Engineer: The target is a type II toxin-antitoxin RelE/ParE family toxin from Sphingobacteriaceae.

Target sequence: MAQRLIISSAAFDDFDRIIAFNNNRNHSEIYSKKIIKGLFDRFKKLAQNPRLGLRTSQANIYLLIWTDFYIYYKYTDQHSDIIIINVFHQKENI

Starting nanobody, numbered sequentially: QVQLVESGGGLVQAEGSLRLSCLVSGDGINSVIMGWYRQAPGKQREFVARIYFGGITYYADSVRGRFTISKDNSKKTLYLQMGSLQPEDTAVYYCRLVLSRSYWGQGTQVTVSS

Co-folded model of the target and the binder:
């Protein structure tokens, strides 16, 4: 169980980008509200089970896949914090 | 199309309190992301607080525990309650919302005297 959930400044920039893109494309905020709600629900589950994600090639960095979104986060047993590093849409991750 | 008007700034003594308001036109108060930023003279604009729809909030480390962001949808107003103010909180405070791009208000001056 994670002691704290921390969202990095880079992850906040990712939220802004994703929301602005979808609001512009859809001419509506409906989908962006679903995205944000879904992301924070996943972050809550990560706080309950920090090892839910797949290991990456970088030490202590994990990948959680939710719908078309890739959530990169950092976790170690020593610090027990979850740090959300980035969120990307599947296609923009290239 | 979207207008943001800040008010509530002014001169306040250190350790004092102030509440900023941001009146938001139309349906902008239901934006997914709204927040407050500030800019002191000669410095870059910095993040202060943000609120997502559903009431999730986040704060800069420098203001956590002292400032509270909130909104009142019926009054179409975003608030920043500032407590335990210090001289280093002196800045122009801007409200912001994100739609297809960021929209900013004109700013309101907050001056904290020692």
């Amino acid at each position: 169980m994670a002691q704290r959930l921390i969202i990095s400044s880079a992850a906040f920039d990712d939220f802004d980008r994703i929301i602005a893109f979808n609001n512009n494309r859809n001419h509506s905020e409906i989908y962006s509200k679903k995205i944000i709600k879904g992301l924070f629900d996943r972050f809550k589950k990560l706080a309950q089970n920090p090892r839910l994600g797949l290991r990456t090639s970088q030490a202590n960095i994990y990948l959680l896949i939710w719908t078309d979104f890739y959530i990169y986060y950092k976790y170690t047993d020593q610090h027990s914090d979850i740090i959300i590093i980035n969120v990307f849409h599947q296609k923009e991750n290239i | 199309q979207v207008q943001l008007v800040e008010s509530g700034g002014g001169l306040v003594q250190a350790e004092g309190s102030l509440r900023l308001s941001c009146l938001v036109s139309g349906d902008g108060i239901n934006s997914v992301i709204m927040g407050w930023y500030r800019q002191a003279p000669g410095k870059q604009r910095e993040f202060v607080a943000r609120i997502y729809f559903g009431g999730i909030t986040y704060y800069a480390d420098s203001v956590r525990g002292r400032f509270t962001i909130s909104k009142d949808n019926s009054k179409k107003t975003l608030y920043l309650q500032m407590g335990s103010l210090q001289p280093e909180d002196t800045a122009v405070y801007y409200c912001r919302l994100v739609l297809s791009r960021s929209y900013w208000g004109q700013g309101t001056q907050v001056t904290v005297s020692s």

Analyst: All structures and binding changes here come from a model's predictions, and none is measured.

Engineer: The binder's Ile56, in CDR2, packs on the target's Phe40. Is predicted binding increased, decreased or unchanged by I56M?

Analyst: Increased, so this becomes the current lead. Met56 only grazes Phe40, and the binder's Tyr52 loses contact with the target's Phe15, so the contacts don't explain the gain.

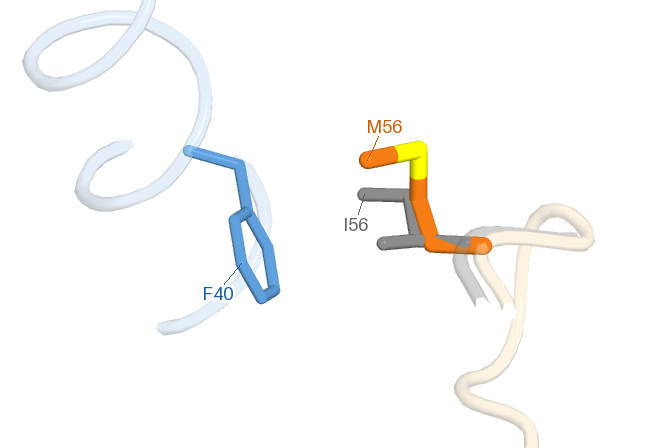
I56M beside the target's Phe40, with the old side chain gray, the new one orange and target residues blue. Dashes in these pictures mark polar contacts in a single prediction; a bond that most other predictions lack is treated as absent in the text.

Engineer: Tyr58 in CDR2 lies against the target's Ile7, Phe12 and Phe40. Does Y58F make the nanobody bind better?

Analyst: Yes, predicted binding goes up, and Phe58 is carried forward. It touches the same residues. This hydrophobic patch, where a strand meets a helix, seems to have no need for the hydroxyl.

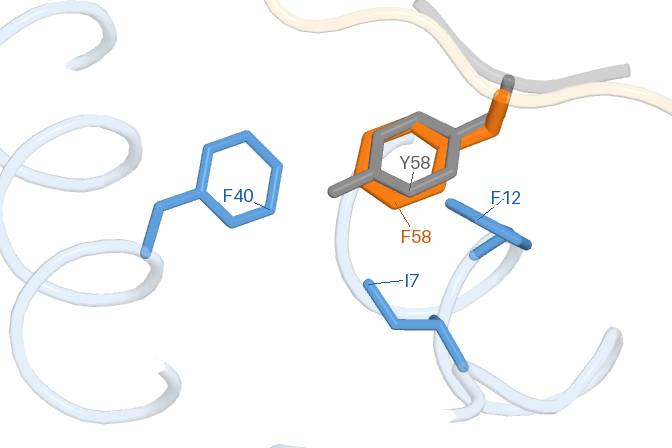
Y58F with the target's Ile7, Phe12 and Phe40.

Engineer: Met56 rests on the target's Phe40 in the current lead. Would M56G hurt binding?

Analyst: Yes, it's predicted to hurt badly, so Met56 stays. The model finds no reliable binding arrangement. Glycine removes the side chain covering Phe40 and may also loosen CDR2.

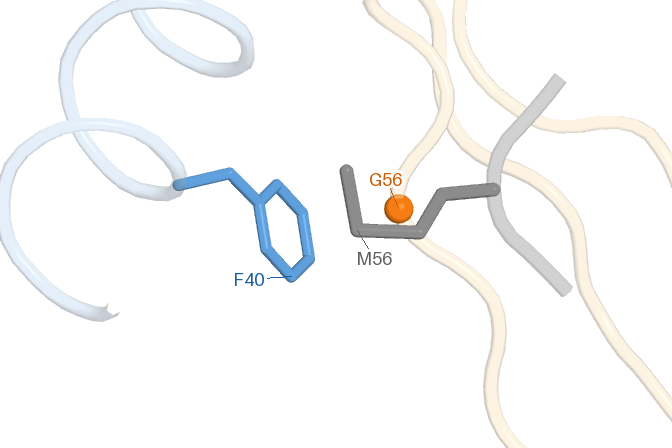
M56G with the target's Phe40.

Engineer: Tyr52 in CDR2 touches the target's Phe12, Ile36 and Phe40. Does Y52S enhance binding?

Analyst: No, it sharply reduces predicted binding. Ser52 hardly reaches Phe40. The binder's Val32 loses the target's Glu29, and its Phe53 loses Ile36. Binder Ile33 picks up Phe12 and Phe15, while binder Arg64 nears the target's like-charged Arg4. The tyrosine probably positions the surrounding interface as well as filling space.

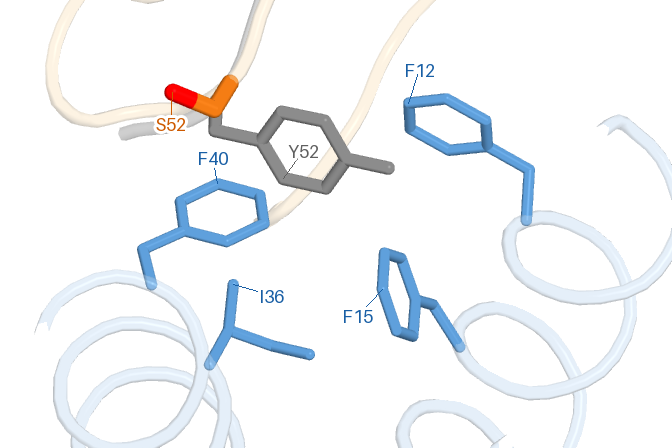
Y52S with the target's Phe12, Phe15, Ile36 and Phe40.

Engineer: How would you classify F58W, which replaces the binder ring sitting on Ile7, Phe12 and Phe40?

Analyst: As a large predicted decrease. Trp58 keeps Ile7 and Phe12 and reaches the target's Leu5, but leaves Phe40. The larger ring may not fit in the same orientation, and Phe58 stays.

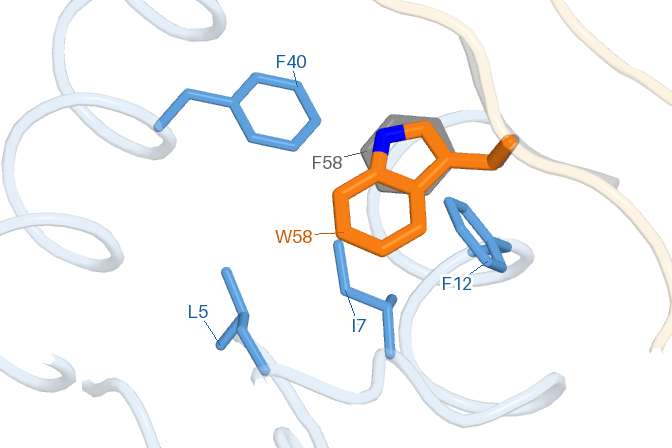
F58W with the target's Leu5, Ile7, Phe12 and Phe40.

Engineer: Ile33 in CDR1 contacts the target's Ile19, and Ser100 in CDR3 contacts its Asn24. Do I33Q and S100T together make it bind better?

Analyst: Yes, predicted binding rises, and both join the current lead. Gln33 hydrogen-bonds to the target's Asp16, and Thr100 touches Asn23 as well as Asn24, though binder Val98 loses Ala20. An amide suits a carboxylate, and threonine's methyl adds packing surface. Either could help, but their effects aren't separated.

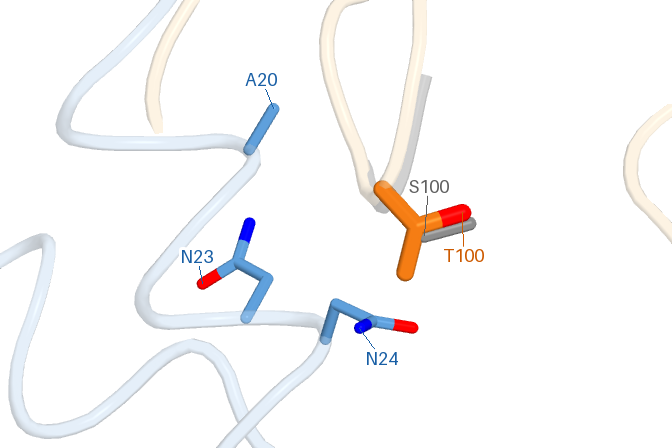
S100T with the target's Ala20, Asn23 and Asn24.

Engineer: Phe58 covers the Ile7, Phe12 and Phe40 patch, while Arg96 in CDR3 forms a salt bridge with the target's Asp16. Would F58I with R96Y hurt?

Analyst: Yes, severely, according to the prediction, which gives no dependable placement on the target. The pair removes both an aromatic ring from the patch and a charge partner from Asp16, and either loss could be responsible.

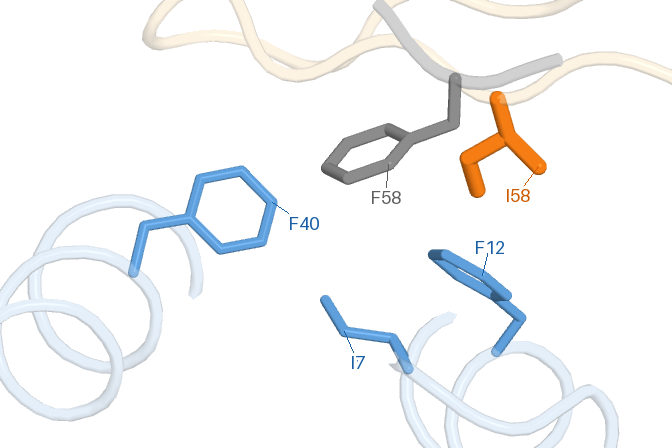
F58I with the target's Ile7, Phe12 and Phe40.

Engineer: Neither Met34 in CDR1 nor Gly54 in CDR2 makes steady contact with the target. Does the M34L, G54L variant enhance binding?

Analyst: Yes, it enhances modelled binding and becomes the current lead. Leu54 packs on the target's Lys37, plausibly along the hydrocarbon part of that side chain. Leu34 still has no lasting contact, but it could act through the nanobody's fold, so the credit can't go to Leu54 alone.

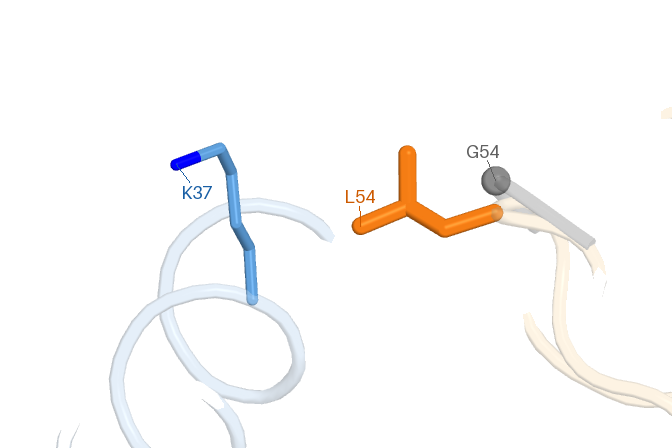
G54L with the target's Lys37.

Engineer: Phe58 still sits on Ile7, Phe12 and Phe40. Does the reversion F58Y increase, decrease or leave binding unchanged?

Analyst: Predicted binding is essentially unchanged, and Phe58 is retained. Tyr58 makes the same contacts. Phenylalanine's earlier advantage doesn't recur in this background, which suggests that ring shape matters more than the hydroxyl.

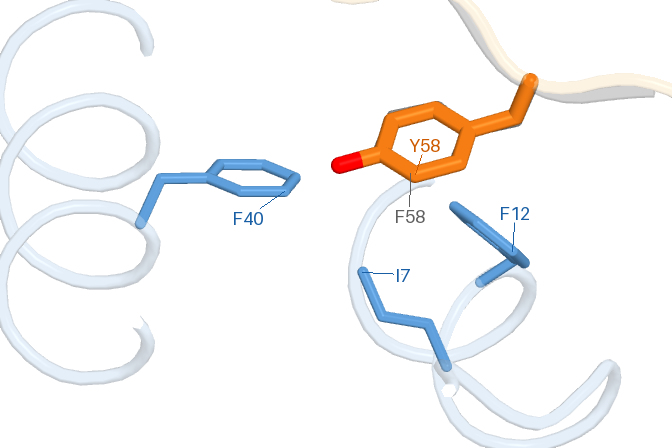
F58Y with the target's Ile7, Phe12 and Phe40.

Engineer: The binder's Tyr52 spans Phe12, Ile36 and Phe40, and its Arg96 pairs with Asp16. Does Y52A with R96I make it bind better?

Analyst: No, it's expected to bind far worse. Ala52 only brushes Phe40, and Ile96 scarcely meets Asp16. The binder's Ser31 and Gln33 lose their hydrogen bonds to Glu29 and Asp16, respectively. Gln33 now touches Ile19, binder Phe47 touches Phe12, and binder Arg50 forms a salt bridge with Asp16. Those gains apparently can't offset the lost packing and polar bonds.

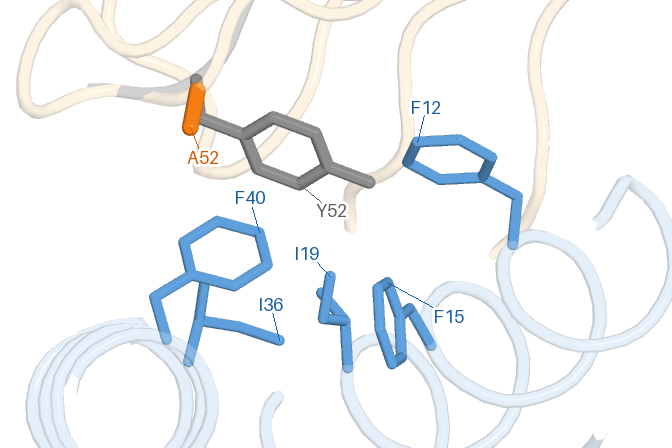
Y52A with the target's Phe12, Phe15, Ile19, Ile36 and Phe40.

Engineer: Thr100 lies against the target's Asn23 and Asn24. Would T100H hurt?

Analyst: No, the model suggests no real effect, and Thr100 stays. His100 keeps Asn24 but not Asn23, so that extra contact appears dispensable.

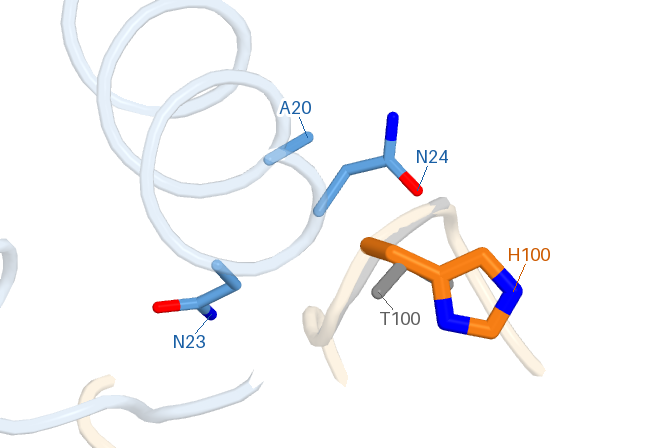
T100H with the target's Ala20, Asn23 and Asn24.

Engineer: Tyr52 and Phe58 share the target's Phe12 and Phe40, with Tyr52 also on Ile36 and Phe58 on Ile7. Does the Y52F, F58T variant enhance binding?

Analyst: No, predicted binding falls steeply. Phe52 keeps the tyrosine's contacts and adds Phe15, whereas Thr58 holds only Phe12. That points toward the small, polar threonine leaving the patch uncovered, although Y52F isn't tested alone and can't be assumed harmless.

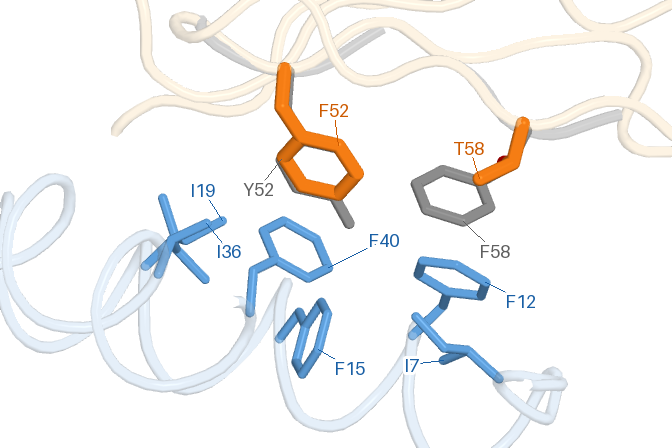
Y52F and F58T with the target's Ile7, Phe12, Ile36 and Phe40.

Engineer: Arg50 in CDR2 leans on the target's Phe12, beside Tyr52 on Phe12, Ile36 and Phe40. How do you classify R50I with Y52L?

Analyst: Predicted binding is greatly decreased. Ile50 still touches Phe12, but Leu52 retains only Phe40. Leucine probably can't span the surface that a ring does, and removing a positive charge near Asp16 may contribute.

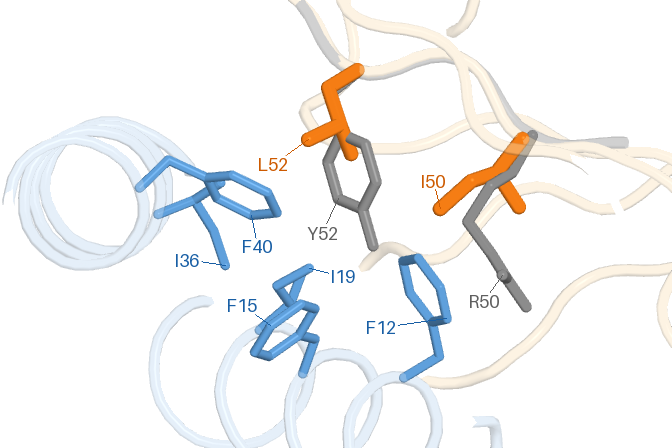
R50I and Y52L with the target's Phe12, Ile36 and Phe40.

Engineer: Next to Tyr52 and its hydrophobic partners, the binder's Phe53 packs on the target's Lys33 and Ile36. Do Y52E and F53K make it bind better?

Analyst: No, the prediction is far worse, with no trustworthy pose. Glu52 would bring a charge to a nonpolar surface, and Lys53 would sit near the like-charged Lys33. Both are plausible causes.

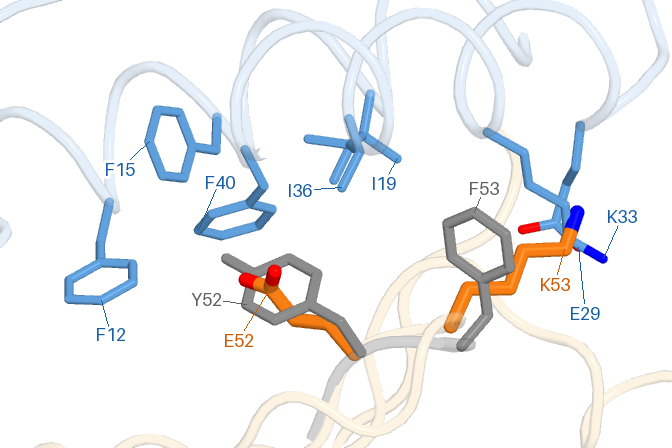
Y52E and F53K, laid onto the earlier design's pose, with the target's Phe12, Lys33, Ile36 and Phe40.

Engineer: The binder's Gln33 hydrogen-bonds to Asp16, and its Phe53 rests on Lys33 and Ile36. Would Q33L with F53I hurt?

Analyst: Yes, it's predicted to hurt a great deal. Leu33 trades the hydrogen bond for packing on Ile19. Ile53 keeps Lys33 but exchanges Ile36 for Lys37, and Tyr52 gains Phe15. The missing polar bond, the missing ring on Ile36, or both may be to blame.

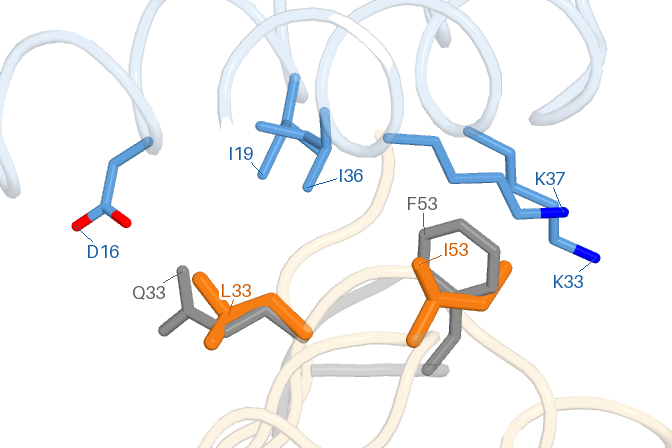
Q33L and F53I with the target's Asp16, Ile19, Lys33, Ile36 and Lys37.

Engineer: Does Y52H enhance binding, with a different ring replacing the one on Phe12, Ile36 and Phe40?

Analyst: No, it strongly reduces computed binding. His52 touches only Phe40. Being aromatic seems insufficient, as histidine is probably too small and polar for this site.

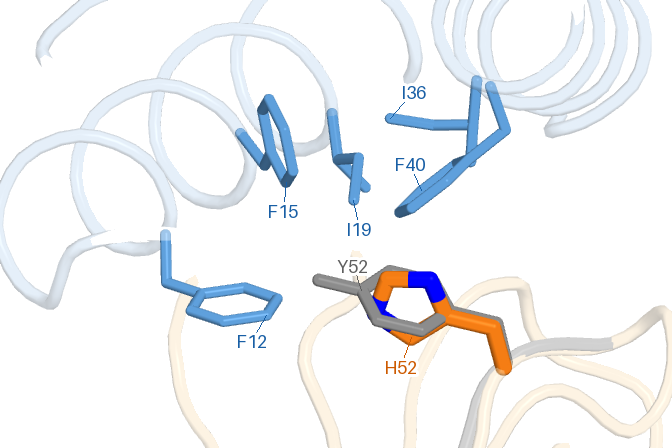
Y52H with the target's Phe12, Ile36 and Phe40.

Engineer: Met56 sits on the target's Phe40, which Tyr52 touches along with Phe12 and Ile36. Is binding increased, decreased or unchanged by Y52L with M56F?

Analyst: Decreased in the prediction, so neither is kept. Leu52 and Phe56 both pack on Phe40, and position 52 again loses Phe12 and Ile36. The drop is milder than with R50I and Y52L, but that could reflect either keeping Arg50 or adding Phe56.

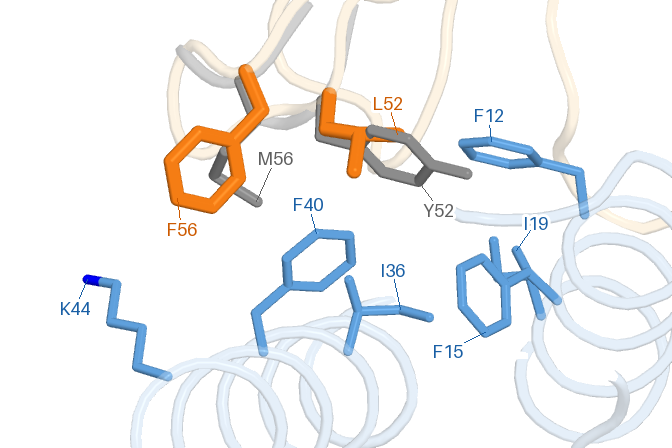
Y52L and M56F with the target's Phe12, Ile36 and Phe40.

Engineer: Which design is best overall?

Analyst: The current lead, carrying I33Q, M34L, G54L, I56M, Y58F and S100T. Its predicted binding is far better than the starting design's, and its interface is modelled with confidence.

Final sequence: QVQLVESGGGLVQAEGSLRLSCLVSGDGINSVQLGWYRQAPGKQREFVARIYFLGMTFYADSVRGRFTISKDNSKKTLYLQMGSLQPEDTAVYYCRLVLTRSYWGQGTQVTVSS

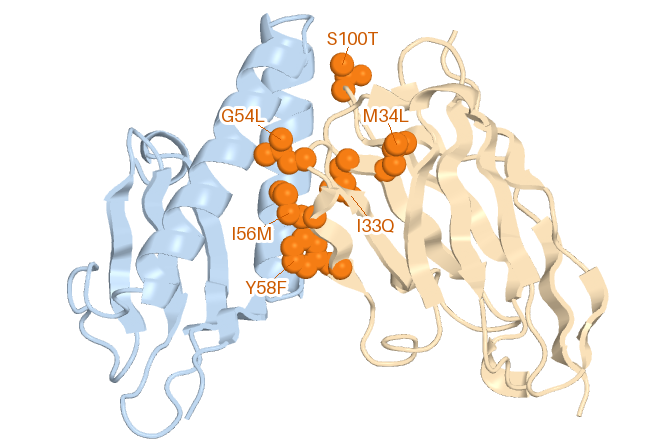
The final complex, with the target pale blue, the binder pale orange and side chains that differ from the start as orange spheres.

Engineer: What does this target want from a binder?

Analyst: The predictions favor close coverage of its hydrophobic surface by CDR2. That means tyrosine at binder position 52, across Phe12, Ile36 and Phe40, and phenylalanine or tyrosine at 58, across Ile7, Phe12 and Phe40. Methionine is preferred at 56, beside Phe40.

They also favor polar partners for the target's Asp16, namely Gln33 and Arg96, along with Arg50 on Phe12, Phe53 on Lys33 and Ile36, and Leu54 on Lys37. That evidence is weaker, because those positions change only in pairs. Binder residues 30 to 32 add hydrogen bonds to the target's Lys33 and Glu29, and position 100 accepts threonine or histidine.

The predictions argue against serine or histidine at 52, glycine at 56 and tryptophan at 58. From the paired substitutions, they also caution against aliphatic or small side chains at 52 and 58, charges at 52 and 53, and taking away Asp16's polar partners.